The target is C-type lectin domain containing 19A, from Gnathostomata.

Target sequence: MPWWAPWGLLSLALLSAQAFPHTNIKISQGPILPSMCPLFWMEYDSYCYRFFPLNKTWAEADLYCAEFSIGTKSAKLASIHSWEENVFVYDLVNSCVPGIPTDIWLGLHDRRQEGHFEWTDGTSYDYNYWDGNQPDDGIHSVPEEEDCVQIWYRYNSALRSWNDNTCSREFPFVCKIPSLAIN

Starting binder sequence: MKKITEAQLRQIMSALMMAFQMGEIDFPELLGEDAEDLSGAEKDRVFQQAMEKLFAPYVEEEEQ

Predicted structure:
């Protein structure tokens, strides 16, 4: 199976490794601890995260996340509960697709009741970072009800800010699941 | 040629999986003919096993 010469595979790995901003950070962790997350998942604050560069509707993305599990817990579209978590999720995505910020689905929605946002993973809606260029009631006054929430980029938007969008649009997404260390 | 560590292999596999998912590379012989029918988790297992076989000669066994 001669994919490329080993040189070609190594070159691709090196280029792709630069898409993960902390690939060379392994030395800062004292010992190289085994990850509490499966291969392909990035650990942050007792959770495992993974970016999927697959264009899916909001519901399809959440179902796709649920195909993955750690122990008895299934993954869901990412919830965000702090500025620091918002930065981590954004940086994870940006490291995978450098140079052009990518819009991604989050697990936030008000599909059950307009104006009442909730995370698909059932965690509390205790943090938000809506883009200030949208009316705050844009999440209520947008004609497309059943809105789903994304991190987005526009030239005049706040970096890493959130936007509501039609749930049938297709975007890449981030899945989140508790690591084994929580259990 | 110097060998790589297990941790370095995991980084390489992660980078290659991302490139594969973005459509920048293709692994038809590595993943088998039915890879598109696999769930995401099944694709992960097949990919990991194949890559571990491919890179085994270059990985330090349990070496320091």
């Amino acid at each position: 199976m001669p994919w490329w010469a080993p040189w070609g595979l190594l070159s691709l790995a090196l280029l792709s490794a630069q898409a993960f901003p902390h690939t060379n950070i392994k030395i800062s962790q004292g010992p190289i601890l085994p990850s509490m997350c499966p291969l392909f998942w990035m650990e942050y604050d007792s959770y495992c995260y993974r970016f999927f560069p697959l264009n899916k509707t909001w519901a399809e993305a959440d179902l796709y996340c649920a195909e993955f599990s750690i122990g008895t817990k299934s993954a869901k579209l990412a919830s965000i509960h702090s500025w620091e978590e918002n930065v981590f999720v954004y940086d994870l995505v940006n490291s995978c697709v450098p140079g052009i910020p990518t819009d991604i689905w989050l697990g936030l929605h008000d599909r059950r009741q307009e104006g009442h946002f909730e995370w698909t993973d059932g965690t509390s809606y205790d943090y938000n970072y809506w883009d200030g260029n949208q009316p705050d009631d844009g999440i209520h006054s947008v004609p497309e009800e059943e809105d789903c929430v994304q991190i987005w980029y526009r030239y005049n938007s706040a970096l890493r800010s959130w936007n509501d969008n039609t749930c049938s649009r297709e975007f890449p997404f981030v899945c989140k699941i508790p690591s084994l260390a929580i259990n | 040629m110097k060998k790589i560590t297990e941790a370095q292999l995991r980084q390489i596999m992660s980078a290659l999986m991302m490139a594969f998912q973005m459509g920048e590379i293709d692994f038809p012989e590595l993943l088998g003919e039915d890879a598109e029918d696999l769930s995401g988790a099944e694709k992960d297992r097949v990919f990991q096993q194949a890559m571990e076989k491919l890179f085994a000669p270059y990985v330090e066994e349990e070496e320091q």

All structures and outcomes here are computed predictions, and none comes from an experiment.

The first step makes two mutations in the binder, p.Gln11Asn and p.Asp44Gly. Gln11, in helix 1, has no stable contact with the target, while Asp44, in helix 2, lies against target Phe40 and forms a salt bridge with target Arg50. The variant ranks far lower, so the starting design remains the baseline. No reliable pose emerges. Glycine gives up the charge and also favors a helix less, which makes it the likelier cause, though the pair is not separated.

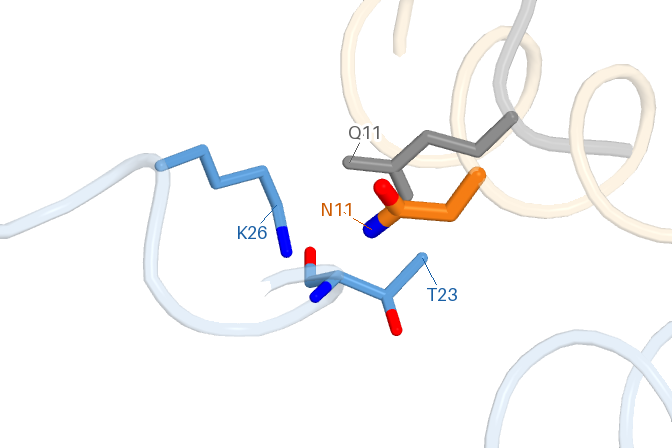
p.Gln11Asn laid onto the earlier pose near target Thr23 and Lys26, with the old side chain gray, the new one orange and target residues blue. Dashes in these pictures mark polar contacts in a single prediction; some don't hold up in repeat predictions, and the text doesn't count them.

Step 2 combines p.Leu16Ile and p.Met22Ile in helix 1. Leu16 grazes target Leu9, and Met22 rests on target Pro53 and Val97. The pair is predicted to be harmful and is dropped. Ile16 has no regular partner, Ile22 keeps only Pro53, and binder Met18 loses target Phe51. Isoleucine branches close to the backbone and may lack the reach of the residues it replaces.

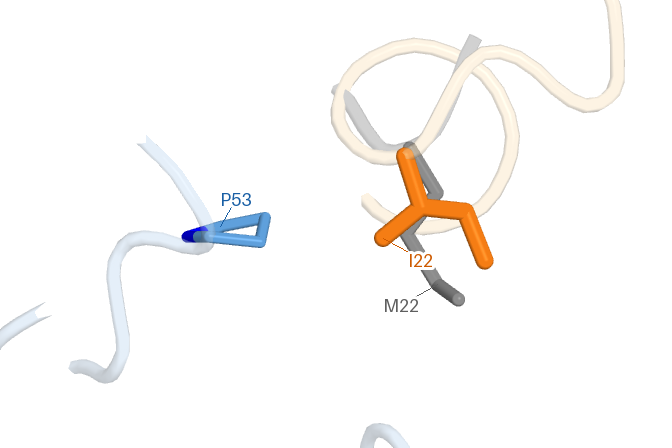
p.Met22Ile beside target Pro53, with the old binder laid onto the new pose.

Step 3 tries p.Ser14Leu and p.Met17Leu. Ser14 brushes target Leu39 and Phe40, and Met17 sits against that same Phe40. This design is expected to be a much weaker binder and is set aside. Both leucines contact Phe40, Leu14 also reaches target Phe20, and binder Met13 and Leu16 gain target Phe40 and Ala13, respectively. These contacts do not explain the decline: more hydrophobic contact need not mean a better fit.

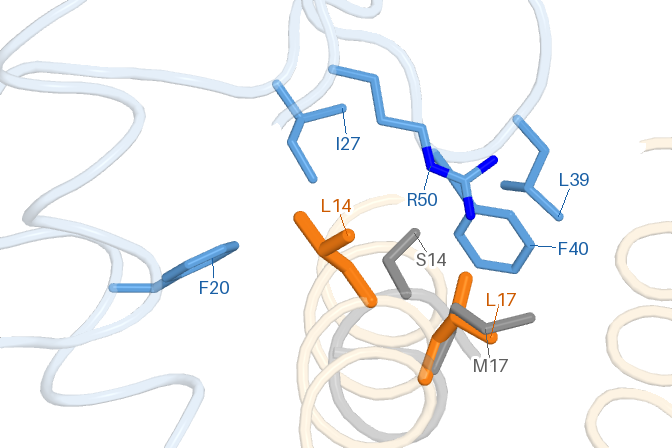
p.Ser14Leu and p.Met17Leu among target Phe20, Leu39, Phe40 and Arg50.

In step 4, p.Ser14Trp alters the serine at the edge of target Leu39 and Phe40, and p.Asp44Pro alters the salt-bridge partner of target Arg50. The result ranks far below the baseline, which stands. The binder cannot be placed with confidence. Tryptophan may crowd the site, and proline both removes the charge and tends to break a helix.

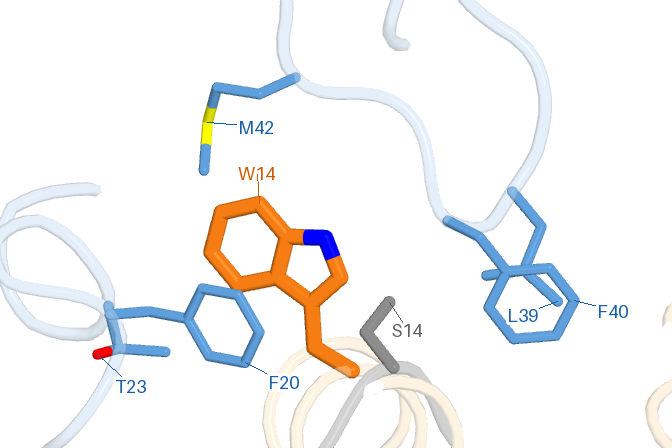
p.Ser14Trp laid onto the earlier pose near target Phe20, Leu39 and Phe40.

Step 5 pairs p.Leu30Ile, at a loop position with no lasting target contact, with p.Asp44Asn, at the residue touching target Phe40 and Arg50. The combination is predicted to be very harmful and is discarded. Again the pose is uncertain. Asparagine has nearly the shape of aspartate but is neutral, which suggests that the charge matters, although the loop mutation could contribute.

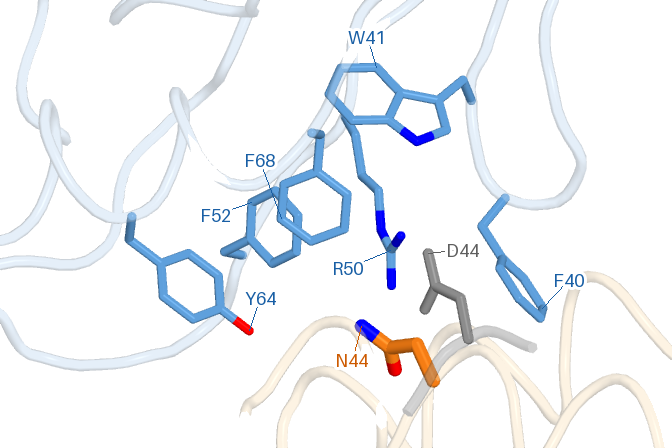
p.Asp44Asn laid onto the earlier pose near target Phe40, Arg50 and Phe68.

Step 6 introduces p.Arg10Tyr and p.Gly40Ser. Arg10 lies along target Leu39, and Gly40, in helix 2, makes a backbone hydrogen bond to target Glu67. A weaker binder is expected, so neither is kept. Tyr10 retains Leu39. Ser40 retains the backbone bond, adds hydrogen bonds to target Tyr64 and Glu67, and touches Tyr64 and target Phe68. The pose moves, however, so making room for a side chain here may cost more than the new bonds return.

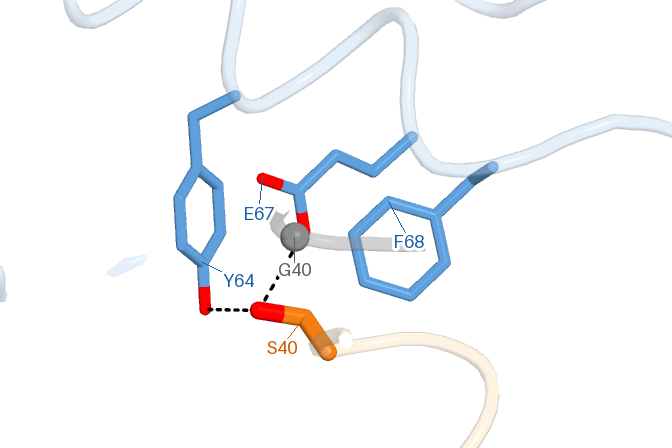
p.Gly40Ser with target Tyr64, Glu67 and Phe68.

The mutations of step 7 are p.Met17Val and p.Phe27Ile. Met17 contacts target Phe40, while Phe27, in the loop, only skims target Leu9. This variant ranks far lower and is not retained. It has no dependable pose. Both replacements of Met17 so far accompany a steep fall, hinting that a long, unbranched chain suits Phe40, but neither is tested alone.

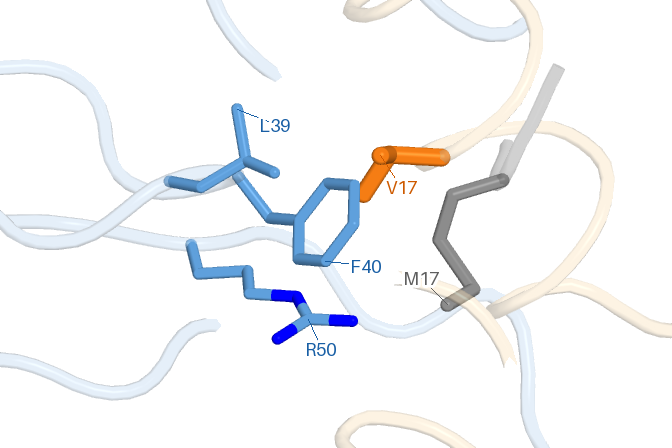
p.Met17Val laid onto the earlier pose near target Leu39, Phe40 and Arg50.

Step 8 brings p.Asp26Glu, at a loop residue without a regular target partner, and p.Asp44Thr, at the residue paired with target Arg50. Predicted binding is much weaker, and the baseline holds. Once more no pose is trustworthy. Glycine, proline, asparagine and threonine at position 44 share this result despite different companion mutations, so the missing negative charge is the simplest explanation.

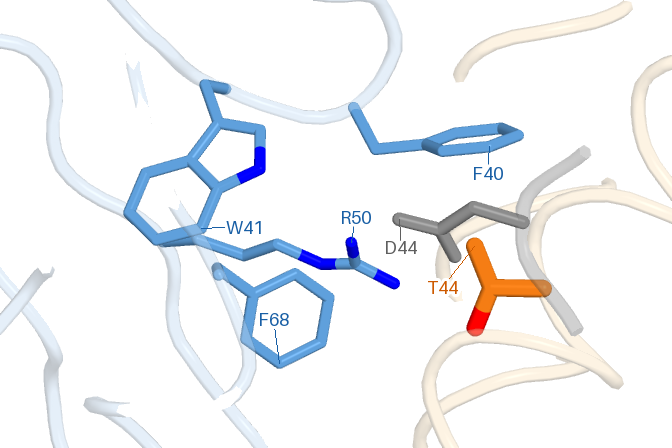
p.Asp44Thr laid onto the earlier pose near target Phe40, Arg50 and Phe68.

Step 9 joins p.Gln21Tyr to p.Gly40Val. Gln21 leans on target Pro53, and the backbone of Gly40 bonds to target Glu67. The pair is predicted to be highly harmful and is left behind. The binder's placement becomes unreliable. Valine may obstruct the close approach that glycine allows, consistent with the serine variant, but the bulky tyrosine could also be responsible.

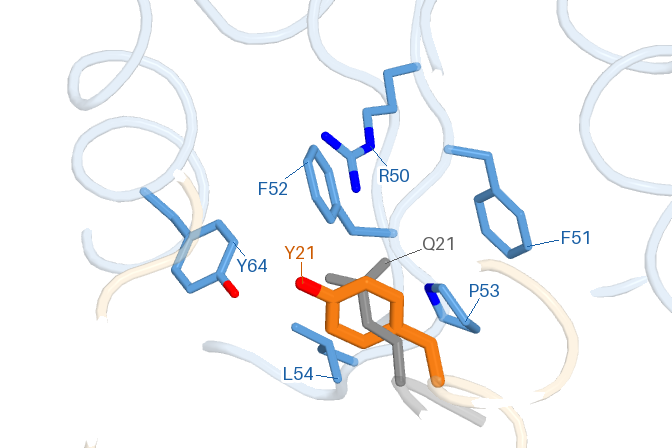
p.Gln21Tyr near target Phe52, Pro53 and Leu54.

In step 10 the binder receives p.Arg10Glu and p.Leu54Gln. Arg10 contacts target Leu39, and Leu54, in helix 2, lightly touches target Leu9. These mutations are predicted to be harmless but bring no gain, so the baseline is unchanged. Glu10 still meets Leu39, Gln54 meets target Pro6, and binder Leu16 picks up target Ala13. Tolerance of a charge reversal suggests that Leu39 uses mainly the carbon stem of residue 10.

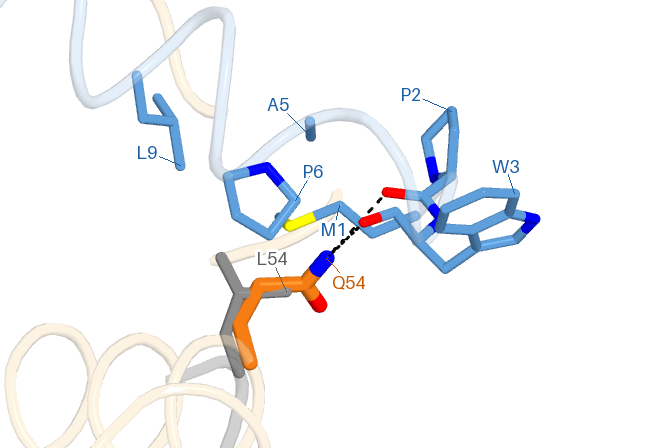
p.Leu54Gln near target Pro6 and Leu9.

Step 11 tests p.Ser14Asn and p.Leu31Phe. Ser14 has only glancing contact with target Leu39 and Phe40, and loop residue Leu31 has no stable contact. The variant is expected to be a stronger binder and becomes the baseline, carrying both mutations forward. Asn14 rests against Phe40 and forms a hydrogen bond to its backbone, while Phe31 stays unengaged. A compact amide can satisfy a backbone group as leucine cannot, which plausibly explains the gain, though Phe31 might help indirectly.

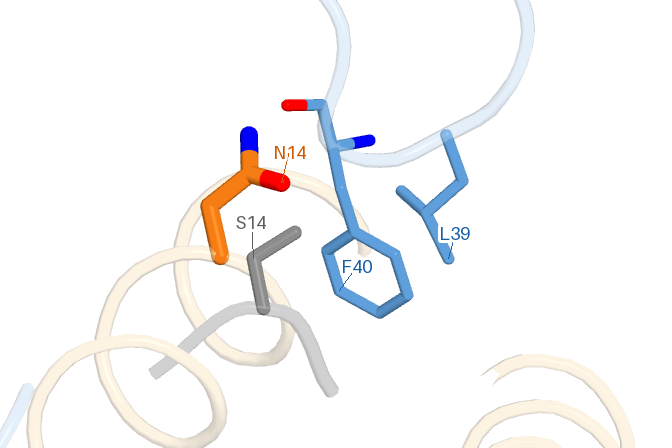
p.Ser14Asn beside target Leu39 and Phe40.

Step 12 applies p.Ile12Thr and p.Phe47Tyr. In the current baseline, Ile12 of helix 1 touches target Ala13, and Phe47 of helix 2 touches target Phe40. The design ranks lower and is dropped. Thr12 loses its contact, whereas Tyr47 keeps Phe40. Each mutation puts a hydroxyl at a nonpolar contact, and either could carry a cost.

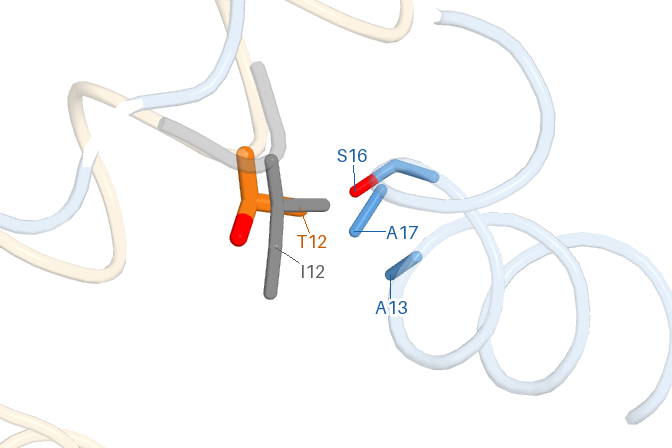
p.Ile12Thr near target Ala13, Ser16 and Ala17.

Step 13 changes the loop with p.Phe27His and p.Glu29Leu. Phe27 now lies against target Leu9, and Glu29 brushes target Met1, Pro2 and Ala5. The prediction is that this is harmful, so the baseline stays. Neither new residue holds a contact, and the binder repositions. The smaller, more polar histidine ring is probably a poorer match for the target's leucine-rich N-terminal helix.

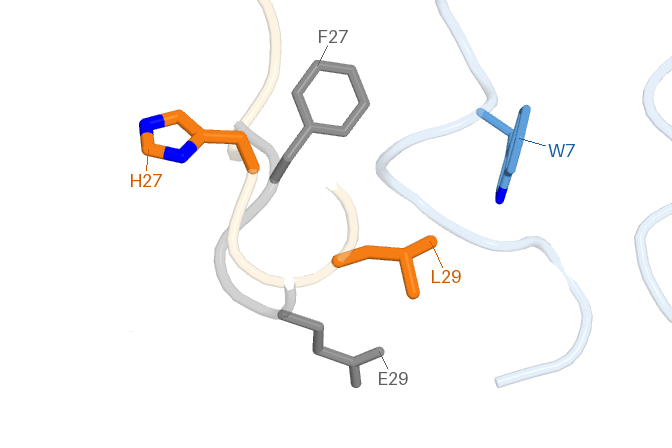
p.Glu29Leu and p.Phe27His near target Trp7, with the old binder laid onto the new pose.

Step 14 makes p.Gln21Leu and p.Phe55Trp. Gln21 contacts target Phe52 and Pro53, and Phe55, in helix 2, contacts target Ala13. This variant ranks higher, and both mutations enter the baseline. Leu21 keeps its predecessor's partners and adds target Leu54. Trp55 sits against target Ser16 and hydrogen-bonds to it, using a ring NH that phenylalanine lacks. The pose adjusts, bringing binder Ile12 to target Phe20, and binder Leu16 and Ile25 to target Leu15. Better nonpolar coverage and the new bond may both help, but their shares are unknown.

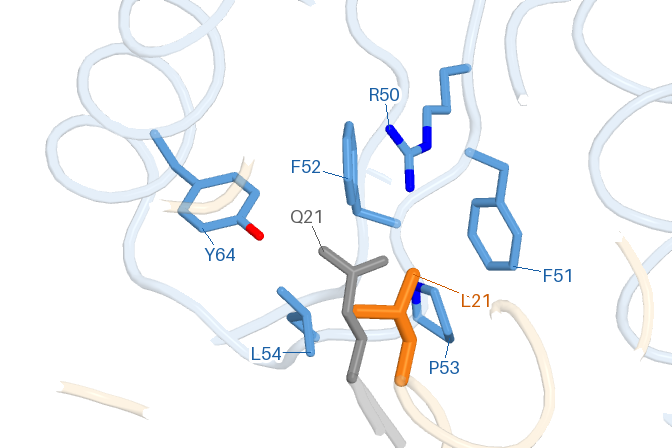
p.Gln21Leu with target Phe52, Pro53 and Leu54.

Step 15 combines p.Arg10Lys, at the contact with target Leu39, and p.Ala19Phe, at a helix 1 position with no consistent partner. The rank is about the same, and neither is adopted. Lys10 preserves the Leu39 contact, again fitting a role for the carbon stem, and Phe19 finds no partner. In a shifted pose, binder Leu16 loses target Leu15 and Ser16, and binder Ile25 loses Leu15, at no evident cost.

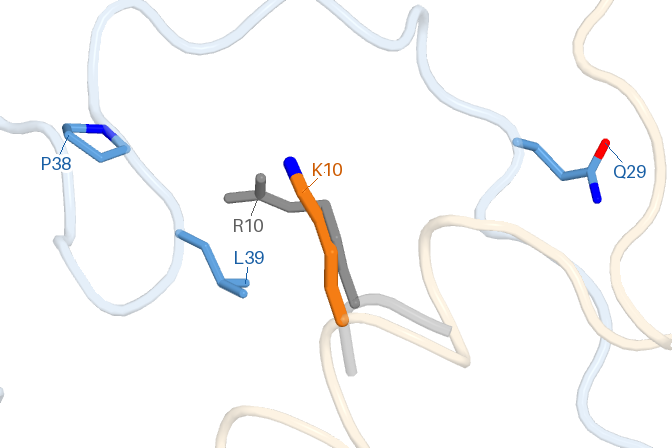
p.Arg10Lys near target Pro38 and Leu39.

In step 16, p.Ala15Thr changes a helix 1 residue that grazes target Ile25 and Ile27, and p.Glu24Val changes a loop residue lacking stable contacts. The pair is predicted to be harmless, with no advantage, and the baseline remains. Thr15 only skims target Phe20, and Val24 stays free. As the pose moves, binder Leu16 loses target Leu15 and Ser16, and binder Leu21 loses target Leu54, suggesting that these contacts are individually dispensable.

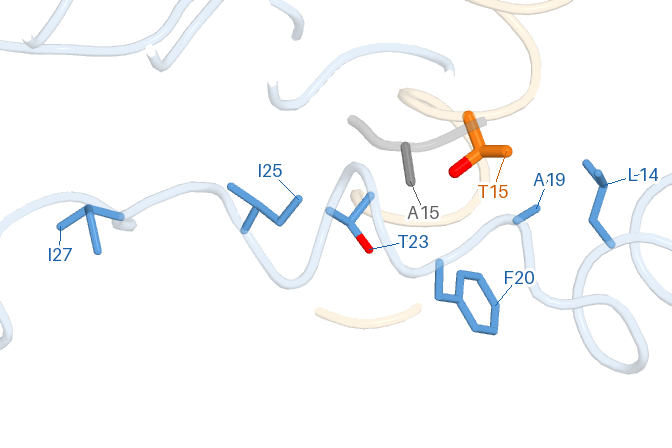
p.Ala15Thr near target Phe20, Ile25 and Ile27.

Step 17 pairs p.Ala15Thr, again beside target Ile25 and Ile27, with p.Glu61Pro, in the binder's tail, which makes no regular target contact. Expected binding is essentially unchanged, so the baseline is kept. Thr15 now rests on target Thr23, and Pro61 remains unengaged. With threonine neutral in both pairings, position 15 looks peripheral.

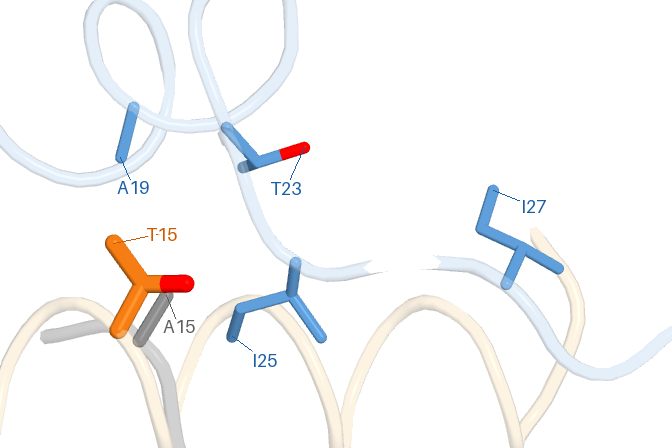
p.Ala15Thr near target Thr23, Ile25 and Ile27.

The best design is the one from step 14, carrying p.Ser14Asn, p.Gln21Leu, p.Leu31Phe and p.Phe55Trp. It ranks far above the start and has a confidently predicted interface.

Final binder sequence: MKKITEAQLRQIMNALMMAFLMGEIDFPELFGEDAEDLSGAEKDRVFQQAMEKLWAPYVEEEEQ

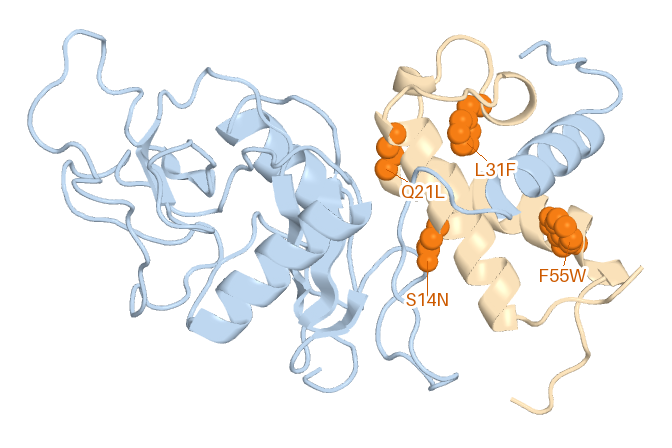
The whole final complex, with the target pale blue, the binder pale orange and side chains that differ from the start as orange spheres.

For this target, the predictions favor a hydrophobic cluster around its Leu39 and Phe40, built from binder Met13, Met17 and Phe47, with Gln48 alongside and Asp44 supplying a negative charge for target Arg50. Binder position 14 appears to suit a compact amide, although the final model shows Asn14 against target Ile27 and Phe40 without the earlier hydrogen bond. Binder Gly40 and Ala41 allow a close approach to target Glu67 and Phe68.

Nonpolar side chains are also favored at binder positions 18, 21 and 22, around target Pro53, and at 12, 16, 25 and 27, along the target's N-terminal helix, where binder Trp55 bonds to target Ser16. Binder positions 10, 15, 19, 24, 54 and 61 look more tolerant. With the caution that every mutation is tested in a pair, the predictions argue against removing the charge at binder position 44, adding a side chain at 40, putting large hydrophobic residues at 14, replacing the methionines at 17 and 22 with branched residues, or making 12 and 27 polar.